Mutating an antibody Fv against a bacterial TIGR02647 family protein

The target is a bacterial protein of the TIGR02647 family, or possibly one domain of it. The site spans helical residues and the loop between them, offering exposed backbone, aliphatic surface and charged side chains. Nothing here is measured: all structures and outcomes are computed predictions.

Target: MVFTQALVAELEILALFNLGNAQEEGIKVHNDAAPEIVAAARRLHDKGLLSRPDGGYLTSLGLDAAEQAQNLLTILAGPR

Starting Fv: VH: QVQLLESGAELARPGASVKLSCKASGYSVTSRQMQWVRQRPGQGLEWIGAINLINGNARYSQKFKGKATLTADTSSSTASMQLSSLASEDSAVYYCARRKKHKLYWGQGTSVTVSS VL: DIQMTQSPSSLSASLGGKVTITCKANQDIYKFLAWYQHKPGKGPRLLIYYADKLDSGISSRFSGSGSGRDYSFSISNLEPEDAATYYCLQHLLDPLTFGGGTKLEIK

This is the structural model for those sequences.
Amino acid sequence: MVFTQALVAELEILALFNLGNAQEEGIKVHNDAAPEIVAAARRLHDKGLLSRPDGGYLTSLGLDAAEQAQNLLTILAGPR
Amino acid sequence: QVQLLESGAELARPGASVKLSCKASGYSVTSRQMQWVRQRPGQGLEWIGAINLINGNARYSQKFKGKATLTADTSSSTASMQLSSLASEDSAVYYCARRKKHKLYWGQGTSVTVSS
Amino acid sequence: DIQMTQSPSSLSASLGGKVTITCKANQDIYKFLAWYQHKPGKGPRLLIYYADKLDSGISSRFSGSGSGRDYSFSISNLEPEDAATYYCLQHLLDPLTFGGGTKLEIK
């Protein structure tokens, strides 16, 4: 299956960011969050998409990825 | 390791265009971006722009808008940069670079010489 | 845009010595900083990534440190092949920006 649980968890994190005119605030993934979410944030940071292992701000690569993820989500979840 | 296969040196006349290519080999799931940088003789390194090898979206340094055009061939993992309206100040070594996580690895460079 | 101020611009040192080069960013770059060695006719060679981690195959004579806006790079036990120009690079945000470079001469 193309959408593994690990990748879905990373996409969930990317979807949390407000991509309006600017990232006004970062995010924080607390140590007591679901283990899959904690690990996904670490992996996103390892990929260079987040500024911190536990969230922070999107890098330029992260912004590109988050825009693509949120655009897709808008298309799929759009009004019927 | 990612290997970058760059096109050969270019000698051009003022006003002409050249197209440089950079092919990535090896697998990378963390980023499909190809970066482009130049170094003019006696100068530091300047970022030109980047292109997403998957969707062809490019971003440019403001200085190089209108000068550089980035394209990608996703089937071959090849990025190309066209430099238009060449002038003597475009004589430089041009590098491509590819990211693997927190590491950026550069090619060996392609020389472009613009002479009358 | 993130600006990187690299110091010094040139440096001369003796074999076996130690040198330190600094880069300062105008905003926090969260350790998204790399150090490169550049010799004429070759591409820049990655030495240090994520501010303080050695790339594979790079001598432990090279080291990096720093966080926030302030970063340092050192070469210990200098060897003749260390003569090169060294650059820092931030890659947190586009445009990617480089320090001005440090030309190291071994005497």
């Amino acid at each position: 299956m193309v959408f593994t649980q690990a990748l879905v968890a990373e996409l969930e994190i990317l979807a949390l960011f407000n991509l309006g005119n600017a990232q006004e605030e970062g995010i924080k993934v607390h140590n007591d969050a679901a283990p899959e979410i904690v690990a996904a944030a670490r992996r996103l940071h390892d990929k260079g998409l987040l500024s911190r292992p536990d969230g922070g701000y999107l890098t330029s690569l992260g912004l590109d990825a988050a825009e693509q993820a949120q655009n897709l989500l808008t298309i799929l979840a759009g009004p019927r | 390791q990612v290997q970058l296969l760059e096109s050969g040196a270019e000698l051009a006349r003022p006003g002409a265009s050249v197209k440089l290519s950079c092919k990535a080999s090896g697998y990378s799931v963390t980023s499909r971006q190809m970066q482009w940088v130049r170094q003019r003789p006696g100068q530091g390194l300047e970022w030109i722009g980047a292109i997403n090898l998957i969707n062809g979206n490019a971003r440019y340094s403001q200085k190089f808008k209108g000068k550089a055009t980035l394209t990608a061939d996703t089937s071959s993992s090849t990025a190309s940069m066209q430099l238009s309206s060449l002038a003597s100040e475009d004589s430089a070594v041009y590098y491509c670079a590819r990211r693997k996580k927190h590491k950026l690895y550069w090619g060996q460079g392609t020389s472009v010489t613009v002479s009358s | 845009d993130i600006q990187m101020t690299q110091s010094p611009s040139s440096l001369s040192a003796s074999l076996g010595g130690k040198v330190t080069i600094t880069c300062k960013a105008n905003q926090d770059i969260y350790k998204f900083l790399a150090w490169y060695q550049h010799k004429p006719g070759k591409g820049p060679r990655l030495l240090i990534y994520y501010a303080d981690k050695l790339d594979s195959g790079i001598s432990s004579r090279f080291s990096g440190s720093g966080s926030g806006r302030d970063y340092s790079f050192s070469i210990s036990n200098l060897e003749p092949e260390d003569a090169a120009t060294y650059y820092c690079l931030q890659h947190l945000l586009d445009p990617l920006t480089f320090g001005g470079g440090t030309k190291l001469e071994i005497k």

Numbering is sequential along each chain. HC and LC mark the antibody's heavy and light chains, and residues without either label are the target's. The baseline is the best design so far, initially the starting Fv.

Mutant 1 carries HC Gln33Leu, LC Leu93Ala and LC Asp94Glu, and is predicted to bind far worse. In the baseline these positions meet Leu61, Thr59 and Ser60, respectively. The mutant cannot be placed reliably on the target, so its contacts are unknown and no single mutation can be blamed.

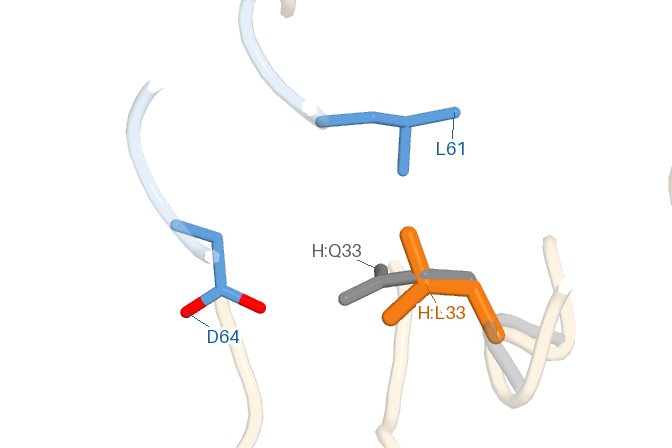
HC Gln33Leu overlaid on the baseline pose near Leu61 and Asp64, with the old side chain gray, the new one orange and target residues blue. In every panel, a dashed line is a polar contact in that particular model; the text goes by what most predictions agree on, which may be fewer bonds.

Mutant 2, with LC Phe32Trp, LC Tyr50Gln and LC Leu92Tyr, is a much weaker predicted hit. Its placement is uncertain. LC Phe32 normally lies against Gly48, Ser51 and Thr59, LC Tyr50 hydrogen-bonds to His45, and LC Leu92 pairs backbones with Ser60. Larger rings may crowd the loop, while glutamine gives up an aromatic face.

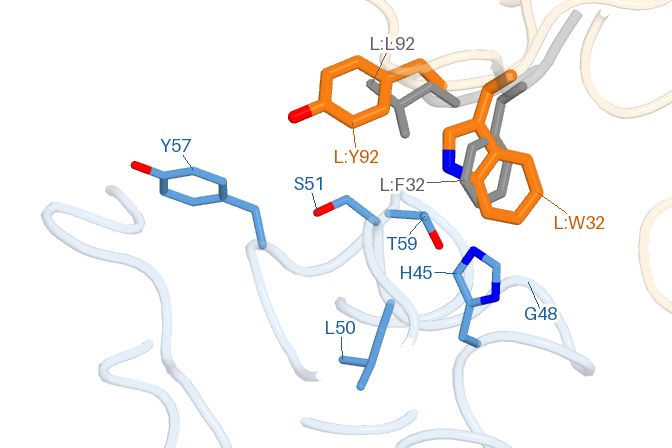
LC Phe32Trp and LC Leu92Tyr overlaid on the baseline pose near Gly48, Ser51 and Thr59.

Mutant 3 combines HC His102Leu, LC Tyr30Ser and LC Phe32Leu, and is expected to bind far less tightly. No dependable arrangement emerges. Leucine cannot reproduce a histidine side-chain hydrogen bond, and HC His102 bonds to the His45 backbone. The LC mutations remove rings covering Gly48, Ser51, Arg52 and Thr59.

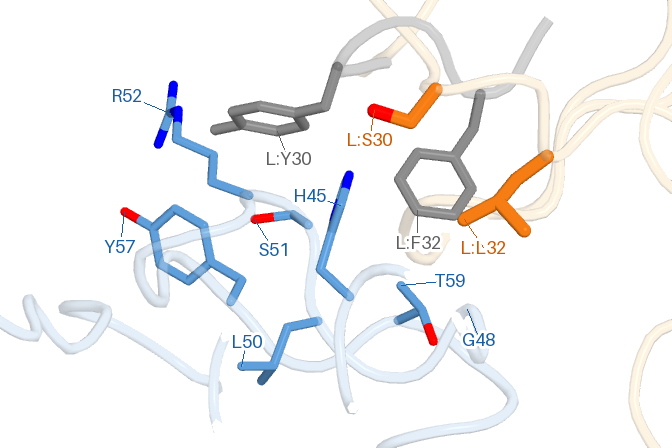
LC Phe32Leu and LC Tyr30Ser beside Gly48, Ser51, Arg52 and Thr59.

Mutant 4, with HC Thr30Gln, HC Asn52Tyr and LC Asp94Met, binds much less favorably in simulation. HC Thr30 has no lasting contact to lose, whereas HC Asn52 hydrogen-bonds to Asp64 and the LC Asp94 backbone to Ser60. With the new complex unresolved, the cause stays open.

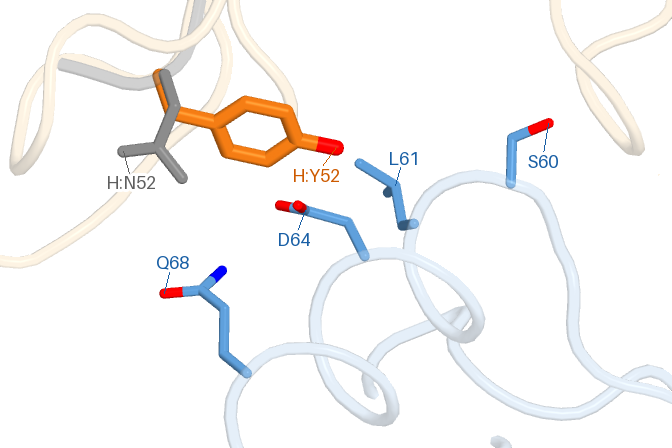
HC Asn52Tyr overlaid on the baseline pose near Leu61, Asp64 and Gln68.

Mutant 5 introduces HC His102Leu, LC Phe32Leu, LC Asp55Glu and LC Leu93Lys, producing a large predicted loss in binding. Its position on the target is unclear. LC Asp55 makes no steady contact and LC Leu93 rests on Thr59. The ring removals shared with mutant 3 are plausible suspects.

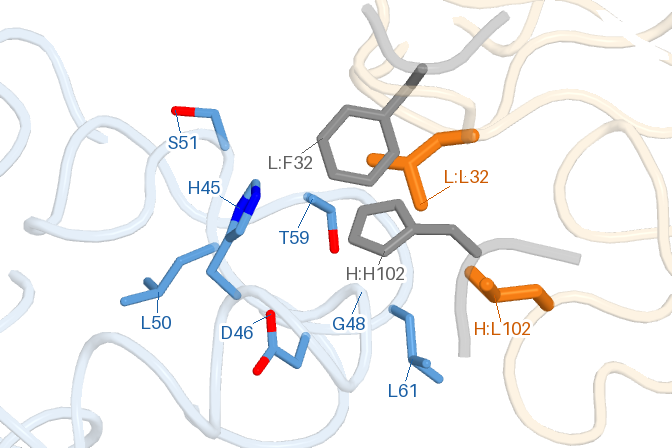
LC Phe32Leu and HC His102Leu near His45, Asp46, Gly48 and Thr59.

Mutant 6 carries only LC His91Tyr and is predicted to bind better. Neither residue steadily touches the target here, but HC His102 moves its packing from Asp46 to Gly48. The effect may be indirect, through the seating of the antibody's loops. This becomes the baseline.

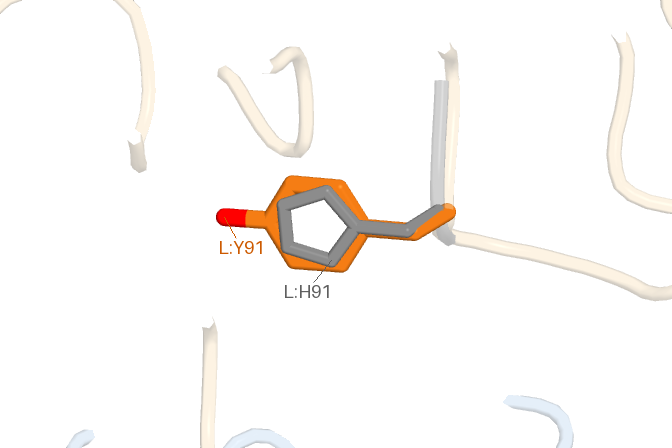
LC His91Tyr, with no target residue near enough to draw.

Mutant 7, with LC Tyr30Phe, LC Tyr50Ile, LC Leu92Ala and LC Leu93Ile, is a far weaker modelled hit. It finds no reliable placement. Isoleucine cannot supply LC Tyr50's hydrogen bond to His45, and alanine offers Thr59 less surface than LC Leu92 does. The other changes, beside Ser51, Arg52 and Thr59, are more conservative.

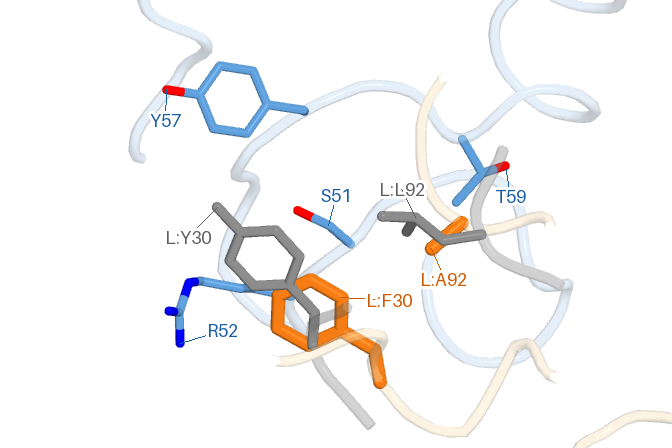
LC Tyr30Phe and LC Leu92Ala beside Ser51, Arg52 and Thr59.

Mutant 8 combines LC Tyr30Gly, LC Phe32Leu, LC Leu92Tyr and LC Leu93Glu, and is expected to bind much less tightly. Its contacts cannot be read. All these positions cover the loop around Ser51 and Thr59, so stripping rings and adding an acid may spoil that fit.

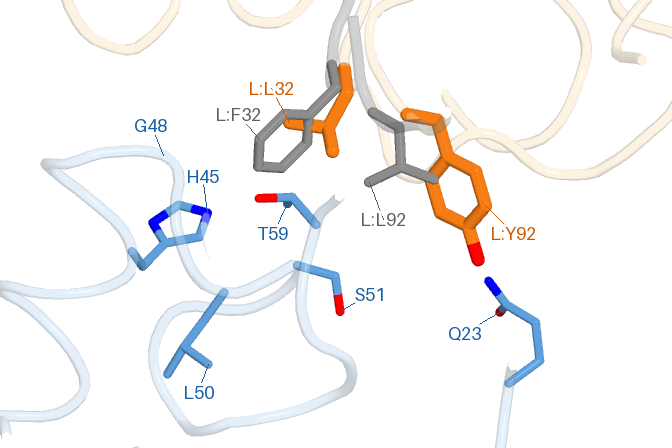
LC Phe32Leu and LC Leu92Tyr overlaid on the baseline pose near Gly48, Ser51 and Thr59.

Mutant 9, with HC Thr30Ser, HC Arg99Lys and LC Leu93Ile, binds far less favorably in simulation. The changes look mild, yet the complex is poorly defined. Lysine keeps the charge of HC Arg99, which lies against Leu61, but lacks its flat guanidinium group. Isoleucine alters the branching beside Thr59. Either could matter.

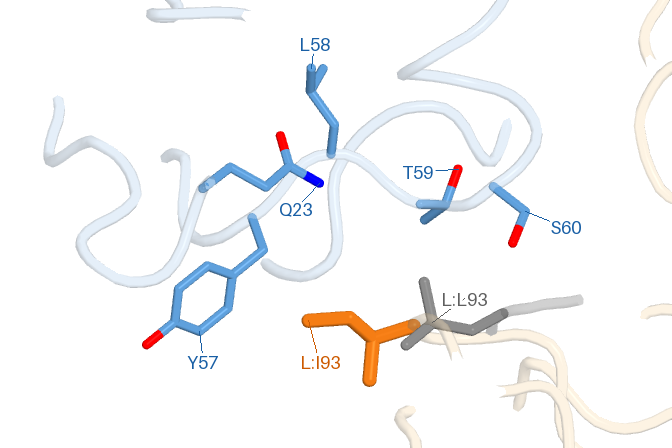
LC Leu93Ile near Leu58, Thr59 and Ser60.

Mutant 10 introduces LC Tyr50Asn alone, producing a large computed loss in binding. Tyrosine both leans on His45 and hydrogen-bonds to it, while asparagine holds no steady contact. LC Asp94 also loses its packing against Ser60. Polarity alone seems insufficient: His45 apparently needs the ring's reach and surface, which fits mutants 2 and 7.

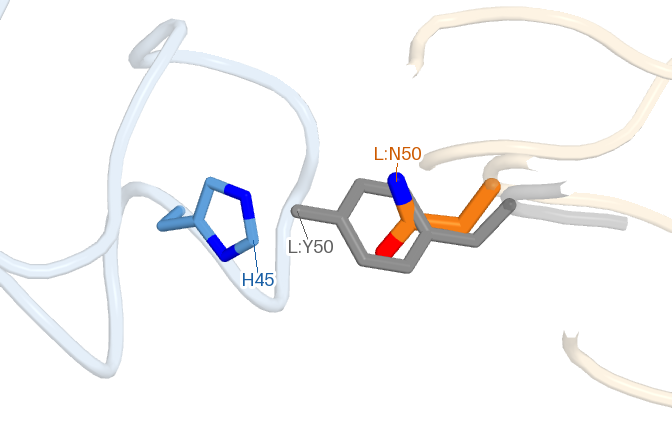
LC Tyr50Asn beside His45.

Mutant 11 carries HC Asn52Tyr, HC Lys101Tyr and LC Asp94Tyr, and is predicted to bind better. HC Tyr52 keeps the hydrogen bond to Asp64 and adds packing there. LC Tyr94 rests against Ser60 and Asp64, hydrogen-bonding to the latter. HC Tyr101 retains contact with Lys47 without pairing like charges.

HC Arg59 now touches Leu63 and forms salt bridges with Asp64 and Glu67, although HC His102 loses its bond to His45 and LC Leu93 its packing against Thr59. Removing an acid near Asp64 probably helps, but the credit cannot be divided. HC Asn52Tyr, also in mutant 4, is evidently tolerated in this company. This becomes the baseline.

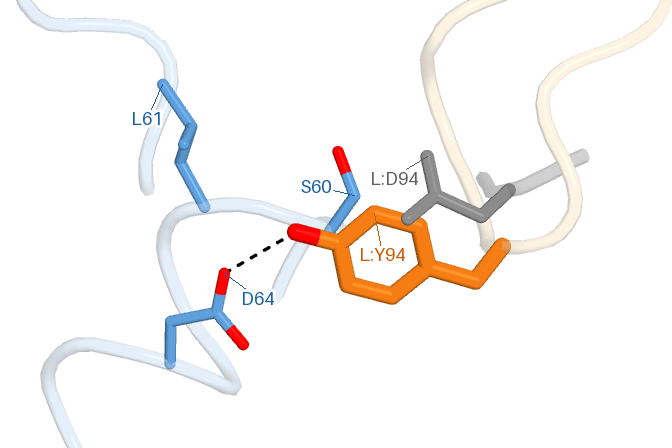
LC Asp94Tyr beside Ser60, Leu61 and Asp64.

Mutant 12, with HC Arg99Lys, LC Tyr91Ile, LC Leu92Trp and LC Tyr94Phe, is a much weaker predicted hit. The Fv shifts on the target. HC Lys99 gains a salt bridge to Asp64 but loses arginine's hydrogen bond to Ser60. LC Ile91 keeps a backbone bond to Ser60, and LC Trp92 spreads onto Gly48 and Ser51. LC Phe94, lacking a hydroxyl, drops the bond to Asp64.

HC Arg59 also leaves Asp64, HC Tyr101 leaves Lys47, and HC His102 loses a bond to the Asp46 backbone. New contacts with Glu67 apparently do not compensate.

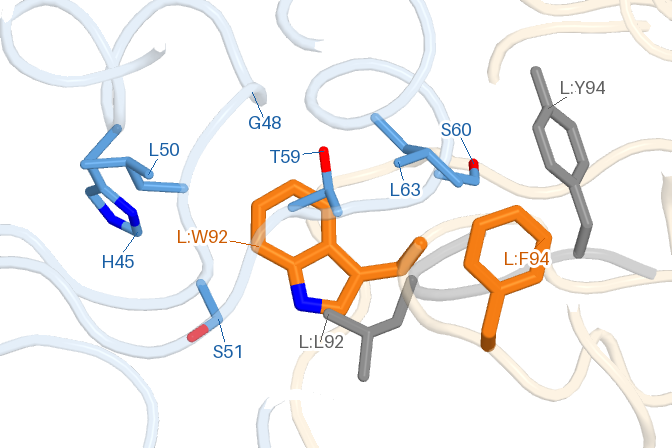
LC Leu92Trp and LC Tyr94Phe near Gly48, Ser51, Thr59, Ser60 and Leu63.

Mutant 13 combines HC Gln33Leu, HC Asn57Arg, LC Leu92Phe and LC Leu93Lys, and is expected to bind more tightly. HC Arg57 replaces a glancing contact with Gln68 by a salt bridge to Glu67. LC Phe92 keeps its Thr59 contact and Ser60 backbone bond while reaching Ser51. LC Lys93 hydrogen-bonds to the Leu58 backbone, which leucine only grazes, and LC Tyr30 gains contact with Tyr57.

These gains plausibly outweigh the hydrogen bond to Asp64 that HC Leu33 gives up. The set becomes the baseline, including mutations seen in mutants 1 and 5.

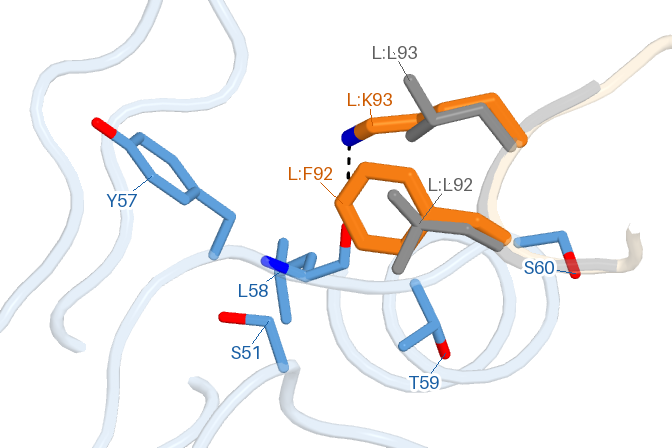
LC Leu92Phe and LC Leu93Lys beside Ser51, Leu58, Thr59 and Ser60.

Mutant 14, with HC Tyr101Lys, LC Phe32Leu, LC Lys93Arg and LC Tyr94Met, binds far less favorably in simulation. No trustworthy complex results. It returns a positive charge beside Lys47, removes the ring over Gly48, changes the donor to Leu58 and deletes a hydroxyl that bonds to Asp64. Any of these may contribute.

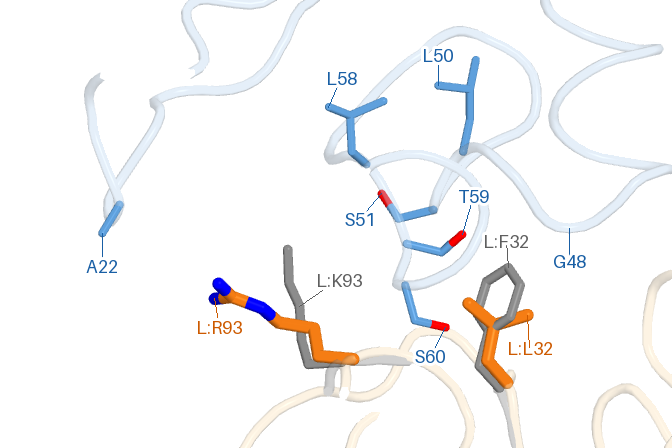
LC Phe32Leu and LC Lys93Arg overlaid on the baseline pose near Gly48, Ser51, Leu58 and Thr59.

Mutant 15 introduces LC Ala51Thr, producing essentially no change in predicted binding. Neither side chain makes lasting contact with the target, and the baseline keeps alanine.

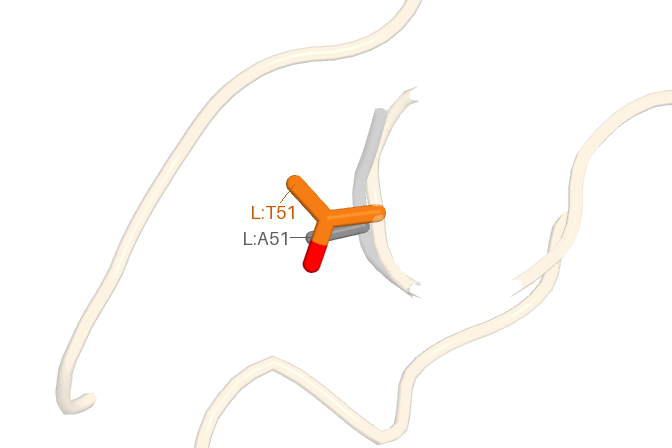
LC Ala51Thr, with no target residue within drawing range.

The best design is mutant 13, which inherits the mutations of mutants 6 and 11. It has a confidently modelled interface and is predicted to bind far better than the starting Fv.

Final Fv: VH: QVQLLESGAELARPGASVKLSCKASGYSVTSRLMQWVRQRPGQGLEWIGAIYLINGRARYSQKFKGKATLTADTSSSTASMQLSSLASEDSAVYYCARRKYHKLYWGQGTSVTVSS VL: DIQMTQSPSSLSASLGGKVTITCKANQDIYKFLAWYQHKPGKGPRLLIYYADKLDSGISSRFSGSGSGRDYSFSISNLEPEDAATYYCLQYFKYPLTFGGGTKLEIK

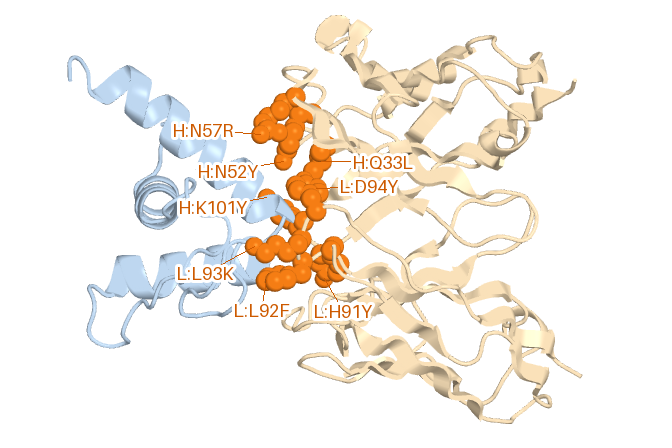
The whole final complex, with the target pale blue, the Fv pale orange and side chains that differ from the start as orange spheres.

The predictions favor aromatic cover over His45 and the adjoining loop: LC Tyr50 at His45, LC Phe32 and LC Phe92 around Ser51 and Thr59, LC Tyr30 at Ser51 and Tyr57, and HC Tyr101 at Lys47. At the acidic helix they favor hydrogen-bonding tyrosines at HC 52 and LC 94 for Asp64, with arginines at HC 57 for Glu67 and HC 59 for both acids. Ser60 is held by HC Arg99 and the backbones of LC 91 and 92, while HC His102 and LC Lys93 bond to the target's backbone. Tyrosine is preferred at LC 91, perhaps for an indirect reason.

The clearest change to avoid is shortening LC Tyr50 to asparagine. Replacing LC Phe32, LC Tyr30, HC Arg99 or HC His102 also accompanies large predicted losses every time, though always alongside other mutations.